# Editing a minibinder against a bacterial endonuclease domain-containing protein

The target is a bacterial endonuclease domain-containing protein.

Target sequence: MTEAERVLWEHLRAGRLGGWRFRRQHPVDRFVLDFYCPAARLAVELDGAQHHTPDGRARDTERDDWLRRRHGIRMLRFDNAKLLRQPDAVLDRIRQALDPR

Starting binder: MKTAEQLEIEKIAEKVAEYLEEKLNKKFGKEVKVEVDYDYGPDDVDAEISFNYEGGKINVTNFYADEDLTEDDLIEIVDKYLKAKGI

Predicted structure:
């Protein structure tokens, strides 16, 4: 588990983000989601540099399409560096996705 | 002093951890210790189940107190995680 993943999990666990219940390392079909809120069908992933390559983006697109079509799961992605430098901004984006109103 | 919610999640987590430990011991042919990490926060209470293998910590699942999930539901989630990871 990366430092970024550990930092985010400490903000998400035990209902700390607006009472929303997150799971981590949540299995769906052949995939394992970094963080997942079942009530909102929202997955959050932290990406390393490999996700910014053309091959990495293509795999992400295929996975995200599968999750959306088969399970209605929405995906938010953030860079590890973004989370470590601006954790409040990441948490605000997650909050908005959980409750768009 | 523990609340009823804390006692319930500990009871469930211990049973799920026992299932996982037995399965891992059979899989790897040696004793693998499963750990449970509780977070008793003011807004909610959760438990996280993990094990250490070859110098790394592997997080298997987490769940919440009074969540509408049975022990069997959690065992199914554990099994799906292990299958997805090839364990």
């Amino acid at each position: 588990m990366t430092e970024a993943e550990r930092v985010l999990w400490e903000h998400l666990r035990a209902g700390r983000l607006g009472g929303w219940r997150f799971r981590r390392q949540h299995p769906v079909d052949r995939f394992v989601l970094d963080f997942y809120c079942p009530a909102a069908r929202l997955a959050v992933e932290l990406d390393g540099a490999q996700h910014h390559t053309p091959d990495g983006r293509a795999r992400d697109t295929e996975r995200d399409d599968w999750l959306r079509r088969r399970h209605g799961i929405r995906m938010l992605r953030f860079d590890n560096a973004k989370l470590l430098r601006q954790p409040d901004a990441v948490l605000d984006r997650i909050r908005q996705a959980l409750d768009p109103r | 002093m523990k609340t009823a919610e804390q006692l319930e999640i500990e009871k469930i987590a211990e049973k799920v951890a026992e299932y996982l430990e037995e399965k891992l011991n059979k899989k790897f042919g040696k004793e693998v210790k499963v750990e449970v990490d509780y977070d008793y926060g003011p807004d909610d209470v959760d438990a996280e189940i993990s094990f250490n293998y070859e110098g790394g910590k592997i997080n298997v699942t987490n769940f919440y107190a009074d969540e509408d999930l049975t022990e069997d539901d959690l065992i199914e989630i554990v099994d799906k995680y292990l299958k997805a990871k090839g364990i």

All structures and binding outcomes here are computed, with each verdict drawn from the scoring of a predicted interface rather than from measurement.

## Asp39Phe, Ala65Val and Lys80Ile

Binder Asp39, on strand 1, forms salt bridges with target Arg13 and Arg16. The backbone of loop residue Ala65 hydrogen-bonds to target Arg21, and Lys80, on helix 2, rests against target Pro27. What happens when all three become more hydrophobic?

Result: The mutant scores far below the starting design and has no reliable pose. Phenylalanine cannot form salt bridges, a plausible cost, though any of the edits could contribute.

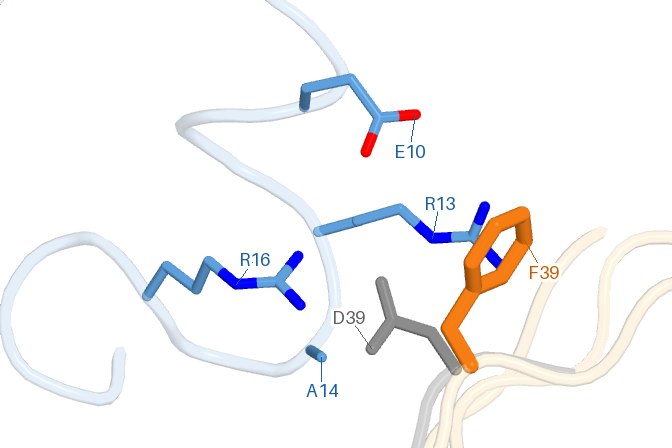
Asp39Phe laid onto the earlier pose near target Glu10, Arg13, Ala14 and Arg16, with the old side chain gray, the new one orange and target residues blue. Each close-up shows one of several predicted models, with close polar atoms joined by dashes; only those that persist from model to model count as bonds in the text.

## Asp39Ser, Phe63Ser and Tyr81Ala

Besides Asp39, these edits shrink Phe63 on strand 3, which grazes target Arg23, and Tyr81 on helix 2, which lies against target Gln25 and Val32. How do smaller side chains fare?

Result: The predicted effect is strongly negative, and the binder cannot be placed with confidence. Losing a charge and two aromatic rings may harm both interface and fold.

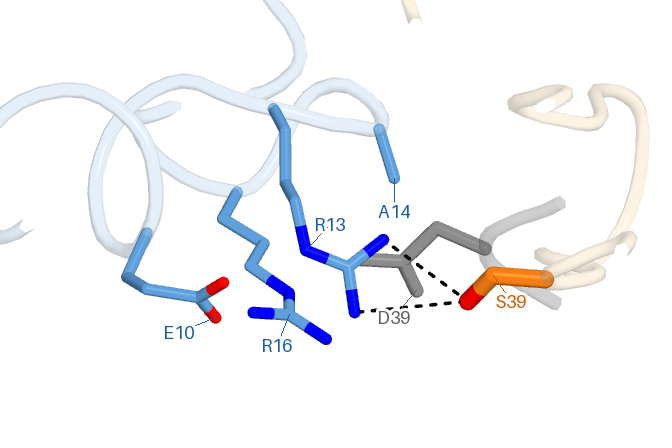
Asp39Ser near target Glu10, Arg13, Ala14 and Arg16.

## Asp46Glu

On strand 2, binder Asp46 forms a salt bridge with target Arg13 and hydrogen-bonds to the backbone of target Ala14. What does one extra methylene do?

Result: This mutant scores below the starting design, with an uncertain pose. A carboxylate held farther out may fit this spot poorly.

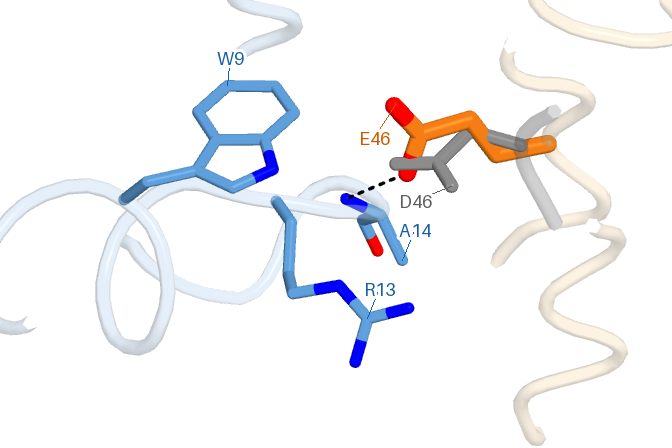
Asp46Glu near target Trp9, Arg13 and Ala14.

## Lys80Gln

Binder Lys80 touches target Pro27. How does a neutral, polar replacement compare?

Result: The predicted effect is positive, and the mutant becomes the running best. Gln80 keeps the same contact, so the gain may come from removing a positive charge near an arginine-rich surface.

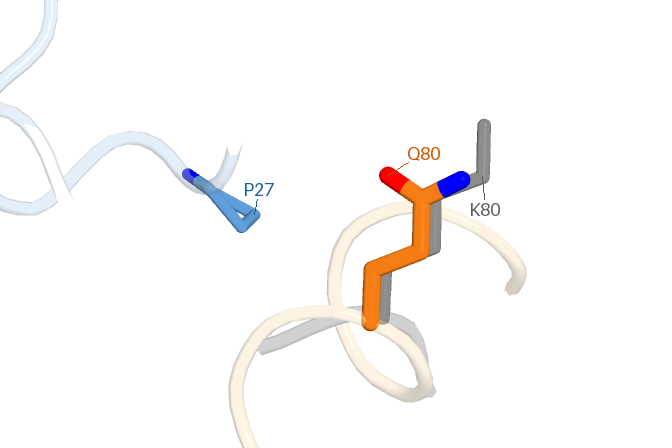
Lys80Gln beside target Pro27.

## Asp46Pro and Tyr64Glu

Binder Asp46 contacts target Arg13 and Ala14. Tyr64, on strand 3, lies against target Ala14, Arg21 and Phe22 and hydrogen-bonds to the Phe22 backbone. What follows from putting proline and glutamate here?

Result: The pair scores far below the running best and yields no dependable pose. Proline may disrupt the strand, while glutamate lacks the ring's broad packing surface.

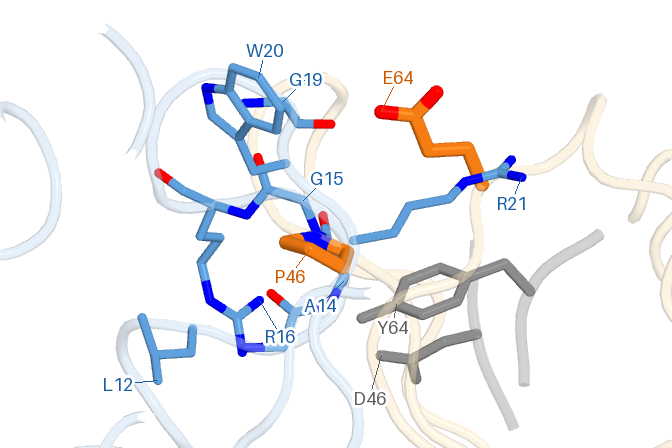
Tyr64Glu and Asp46Pro laid onto the earlier pose, near target residues including Arg13, Ala14 and Arg21.

## Asp39Glu and Asn62Gln

Binder Asp39 pairs with target Arg13 and Arg16. Asn62, on strand 3, touches target Trp9 and Arg23 and hydrogen-bonds to the backbone of target Phe22 and Arg24. Does length matter if the chemistry stays the same?

Result: The predicted effect is large and negative, with no trustworthy pose. One or both positions may need the shorter side chain to align their polar groups.

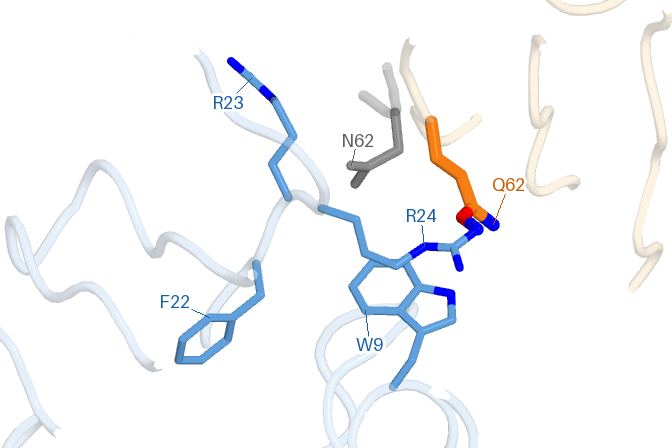
Asn62Gln near target Trp9, Phe22, Arg23 and Arg24.

## Gly41Thr

Binder Gly41, on strand 1, makes no lasting target contact. What does a branched side chain do here?

Result: It scores far below the running best. Thr41 also stays clear of the target, while binder Asp37 and Asp39 lose contacts with target Arg13, and Tyr64 and Asp66 gain others. Glycine may permit a backbone shape that threonine resists.

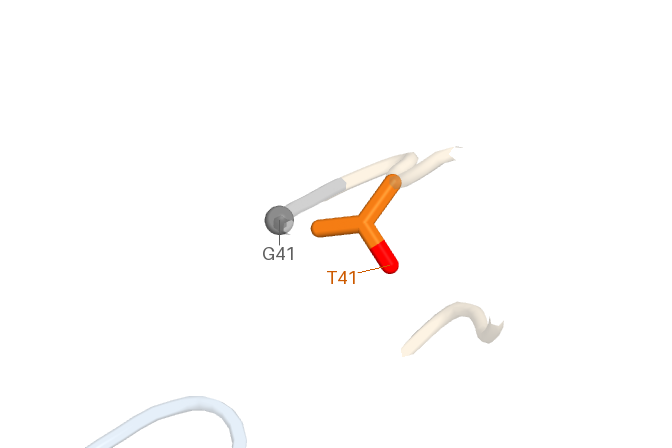
Gly41Thr, with no target residue close enough to draw.

## Ala84Trp

Binder Ala84, on helix 2, only brushes target Arg30 and Val32. What comes of adding a large ring?

Result: The predicted effect is strongly negative. Trp84 hydrogen-bonds to the target Arg30 backbone and presses on Val32, and new polar contacts appear elsewhere, but binder Lys85 loses its contact with Val32. The ring may crowd this edge; more contacts need not mean a better design.

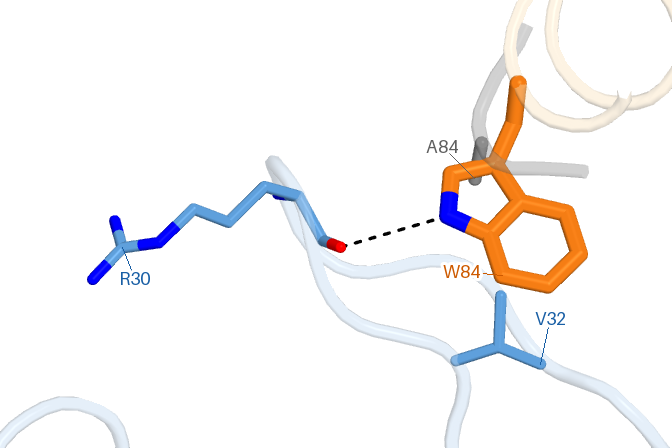
Ala84Trp near target Arg30 and Val32.

## Glu21Lys and Asp46Ser

Binder Glu21, on helix 1, has no steady target partner, whereas Asp46 bonds to target Arg13 and Ala14. What happens when both acids go?

Result: The mutant scores above the running best and replaces it. Lys21 makes no steady contact, Ser46 only grazes target Ala14, and binder Asp37 and Asp39 lose contacts with target Arg13. The contacts do not explain the gain, but the salt bridge at 46 appears dispensable.

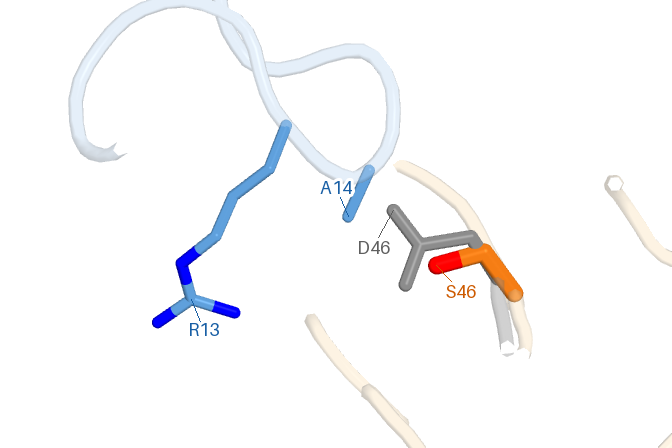
Asp46Ser near target Arg13 and Ala14.

## Val45Ala

Binder Val45 sits on strand 2 without a regular target contact. Does trimming it matter?

Result: The predicted effect is negative. Ala45 makes no steady contact either, and neighboring Asp44 stops packing against target Ala14. Valine favors strands and may hold this one in position.

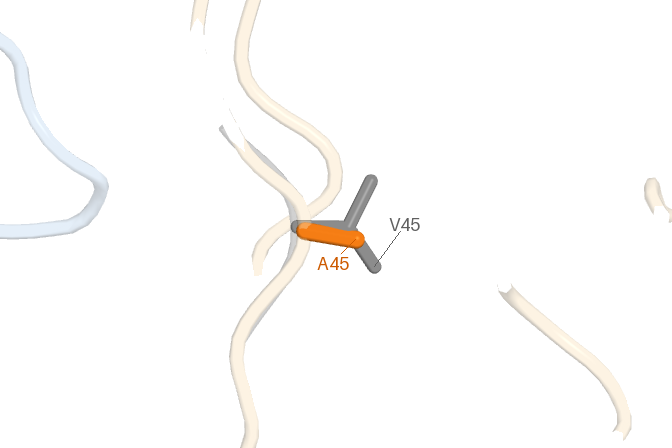
Val45Ala, with no target residue near enough to show.

## Asn25Thr, Tyr64Glu and Lys85Leu

Binder Asn25, on helix 1, lacks a steady target contact. Tyr64 covers target Ala14, Arg21 and Phe22, and Lys85, on helix 2, touches target Val32. How does this combination fare?

Result: It scores far below the running best, and its pose is unresolved. Both mutants carrying Tyr64Glu do badly, casting suspicion on the lost ring, though neither isolates it.

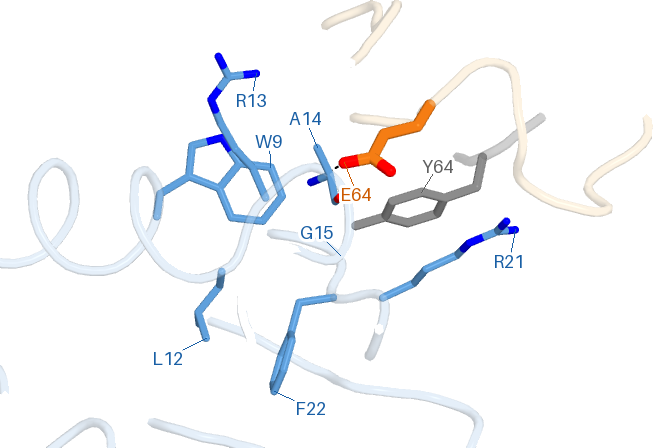
Tyr64Glu near target residues including Ala14, Arg21 and Phe22.

## Asn59Ser

On strand 3, binder Asn59 lies against target Arg24. What does a smaller polar residue do?

Result: A large negative effect is predicted, although Ser59 still touches that arginine. Serine may cover less of its long side chain, but the contacts offer no clear explanation.

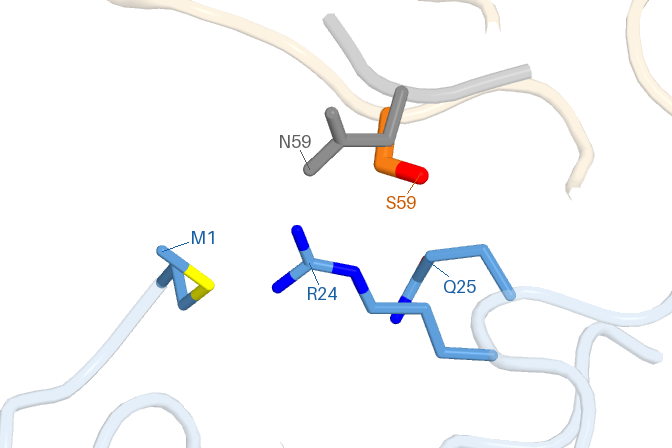
Asn59Ser near target Met1, Arg24 and Gln25.

## Glu67Ala

Binder Glu67, in a loop, forms a salt bridge with target Arg23. What happens without it?

Result: The mutant scores above the running best, and the edit is kept. Ala67 has no steady partner, while binder Asp43 now touches target Gly15. The salt bridge may have been worth less than a small adjustment in fit.

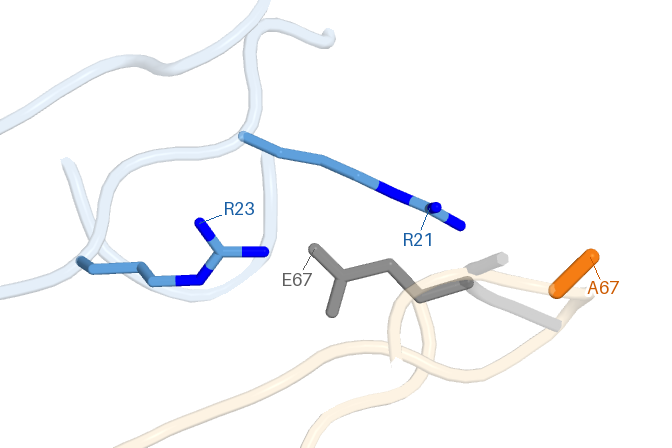
Glu67Ala near target Arg21 and Arg23.

## Lys33Glu, Ser46Met and Asn59Ile

Binder Lys33, in a loop, has no lasting target contact. Ser46 grazes target Ala14, and Asn59 touches and hydrogen-bonds to target Arg24. What do a charge reversal and two hydrophobic side chains bring?

Result: The predicted effect is positive, and all three edits are carried forward. Met46 packs against target Trp9, Arg13 and Ala14, Ile59 lies on Arg24 without the hydrogen bond, and Glu33 makes no steady contact. Binder Asp39 regains packing on target Arg13, and Tyr64 adds a hydrogen bond to the target Ala14 backbone. Better nonpolar packing is a plausible reason, though no single edit can take the credit.

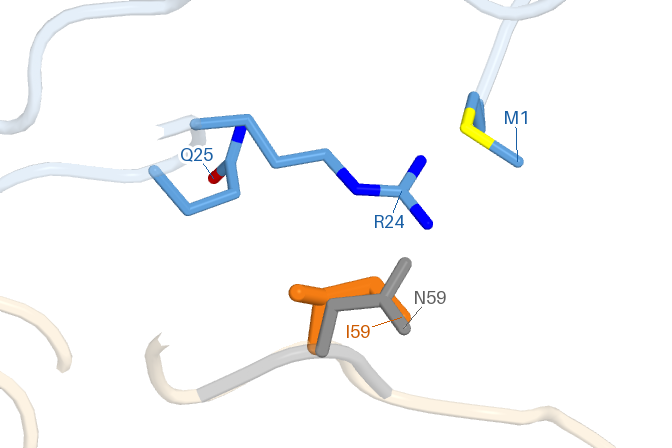
Asn59Ile near target Met1, Arg24 and Gln25.

## Asp68Gly and Tyr81Glu

Binder Asp68, in a loop, now pairs with target Arg23, and Tyr81 rests on target Pro27. What if one acid is removed and another introduced?

Result: The mutant falls far below the running best, with no credible pose. The lost salt bridge, a looser loop or a charge against nonpolar proline could each contribute.

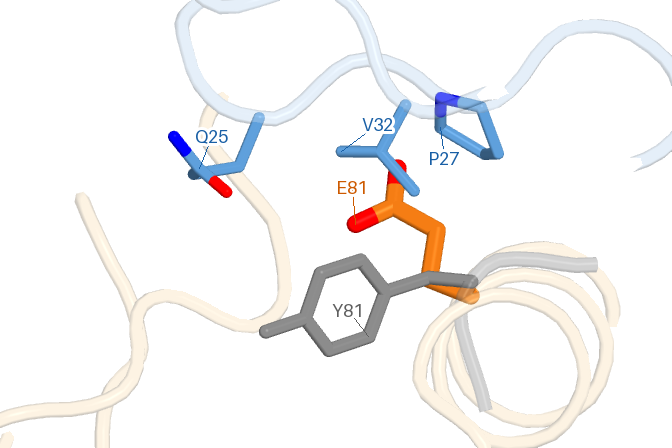
Tyr81Glu near target Gln25, Pro27 and Val32.

## Tyr64Phe and Asp66Ser

Binder Tyr64 hydrogen-bonds to the backbone of target Ala14 and Phe22, while loop residue Asp66 just reaches target Arg21. How much do the hydroxyl and the acid matter?

Result: Together the edits have a strongly negative predicted effect. Phe64 lacks both hydrogen bonds and lies against target Arg21, Arg23 and Pro38, while Ser66 has no steady contact. Binder Asp39, Asp43 and Asp44 also lose contacts along the target's Ala14–Arg16 loop. The hydroxyl may anchor this region, though Asp66Ser could share the blame.

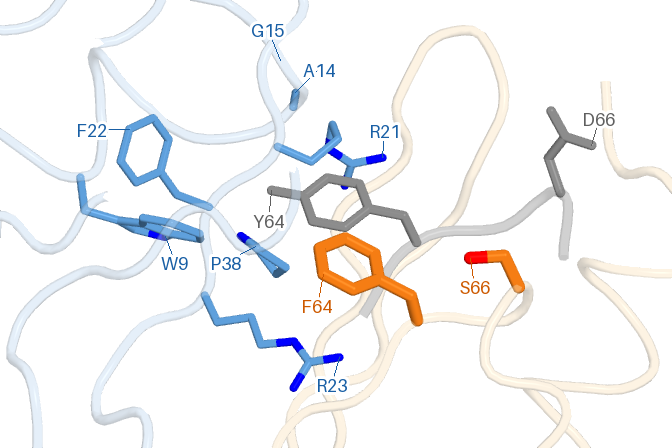
Tyr64Phe and Asp66Ser near target residues including Ala14, Arg21, Phe22, Arg23 and Pro38.

## What this target wants from a binder

The overall best design carries Glu21Lys, Lys33Glu, Asp46Met, Asn59Ile, Glu67Ala and Lys80Gln. It scores far above the start and has a confidently predicted interface.

Final binder: MKTAEQLEIEKIAEKVAEYLKEKLNKKFGKEVEVEVDYDYGPDDVMAEISFNYEGGKIIVTNFYADADLTEDDLIEIVDQYLKAKGI

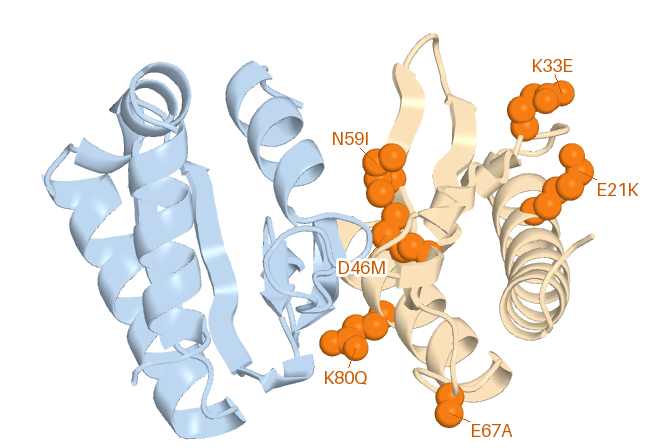
The final complex, with the target pale blue, the binder pale orange and side chains that differ from the start as orange spheres.

The predictions favor acids facing the target's arginines: binder Asp39 for Arg13 and Arg16, Asp44 for Arg21, Glu48 for Arg24 and Asp68 for Arg23. Not every salt bridge is needed, as binder positions 46 and 67 show.

The favored design reaches the target's backbone through Asn62's short amide, Tyr64's hydroxyl and Asp44's own backbone. It places nonpolar Met46 over target Trp9, Arg13 and Ala14, and Ile59 against target Arg24. On helix 2, Ile77, neutral Gln80 and aromatic Tyr81 cover target Pro27, while Lys85 meets target Val32.

Single edits argue against glutamate at binder position 46, serine at 59 and tryptophan at 84. They also favor keeping Gly41 and Val45, although neither steadily touches the target. Replacing Asp39, Asn62, Tyr64 or Tyr81 is predicted to be risky too, but that evidence comes only from combined edits.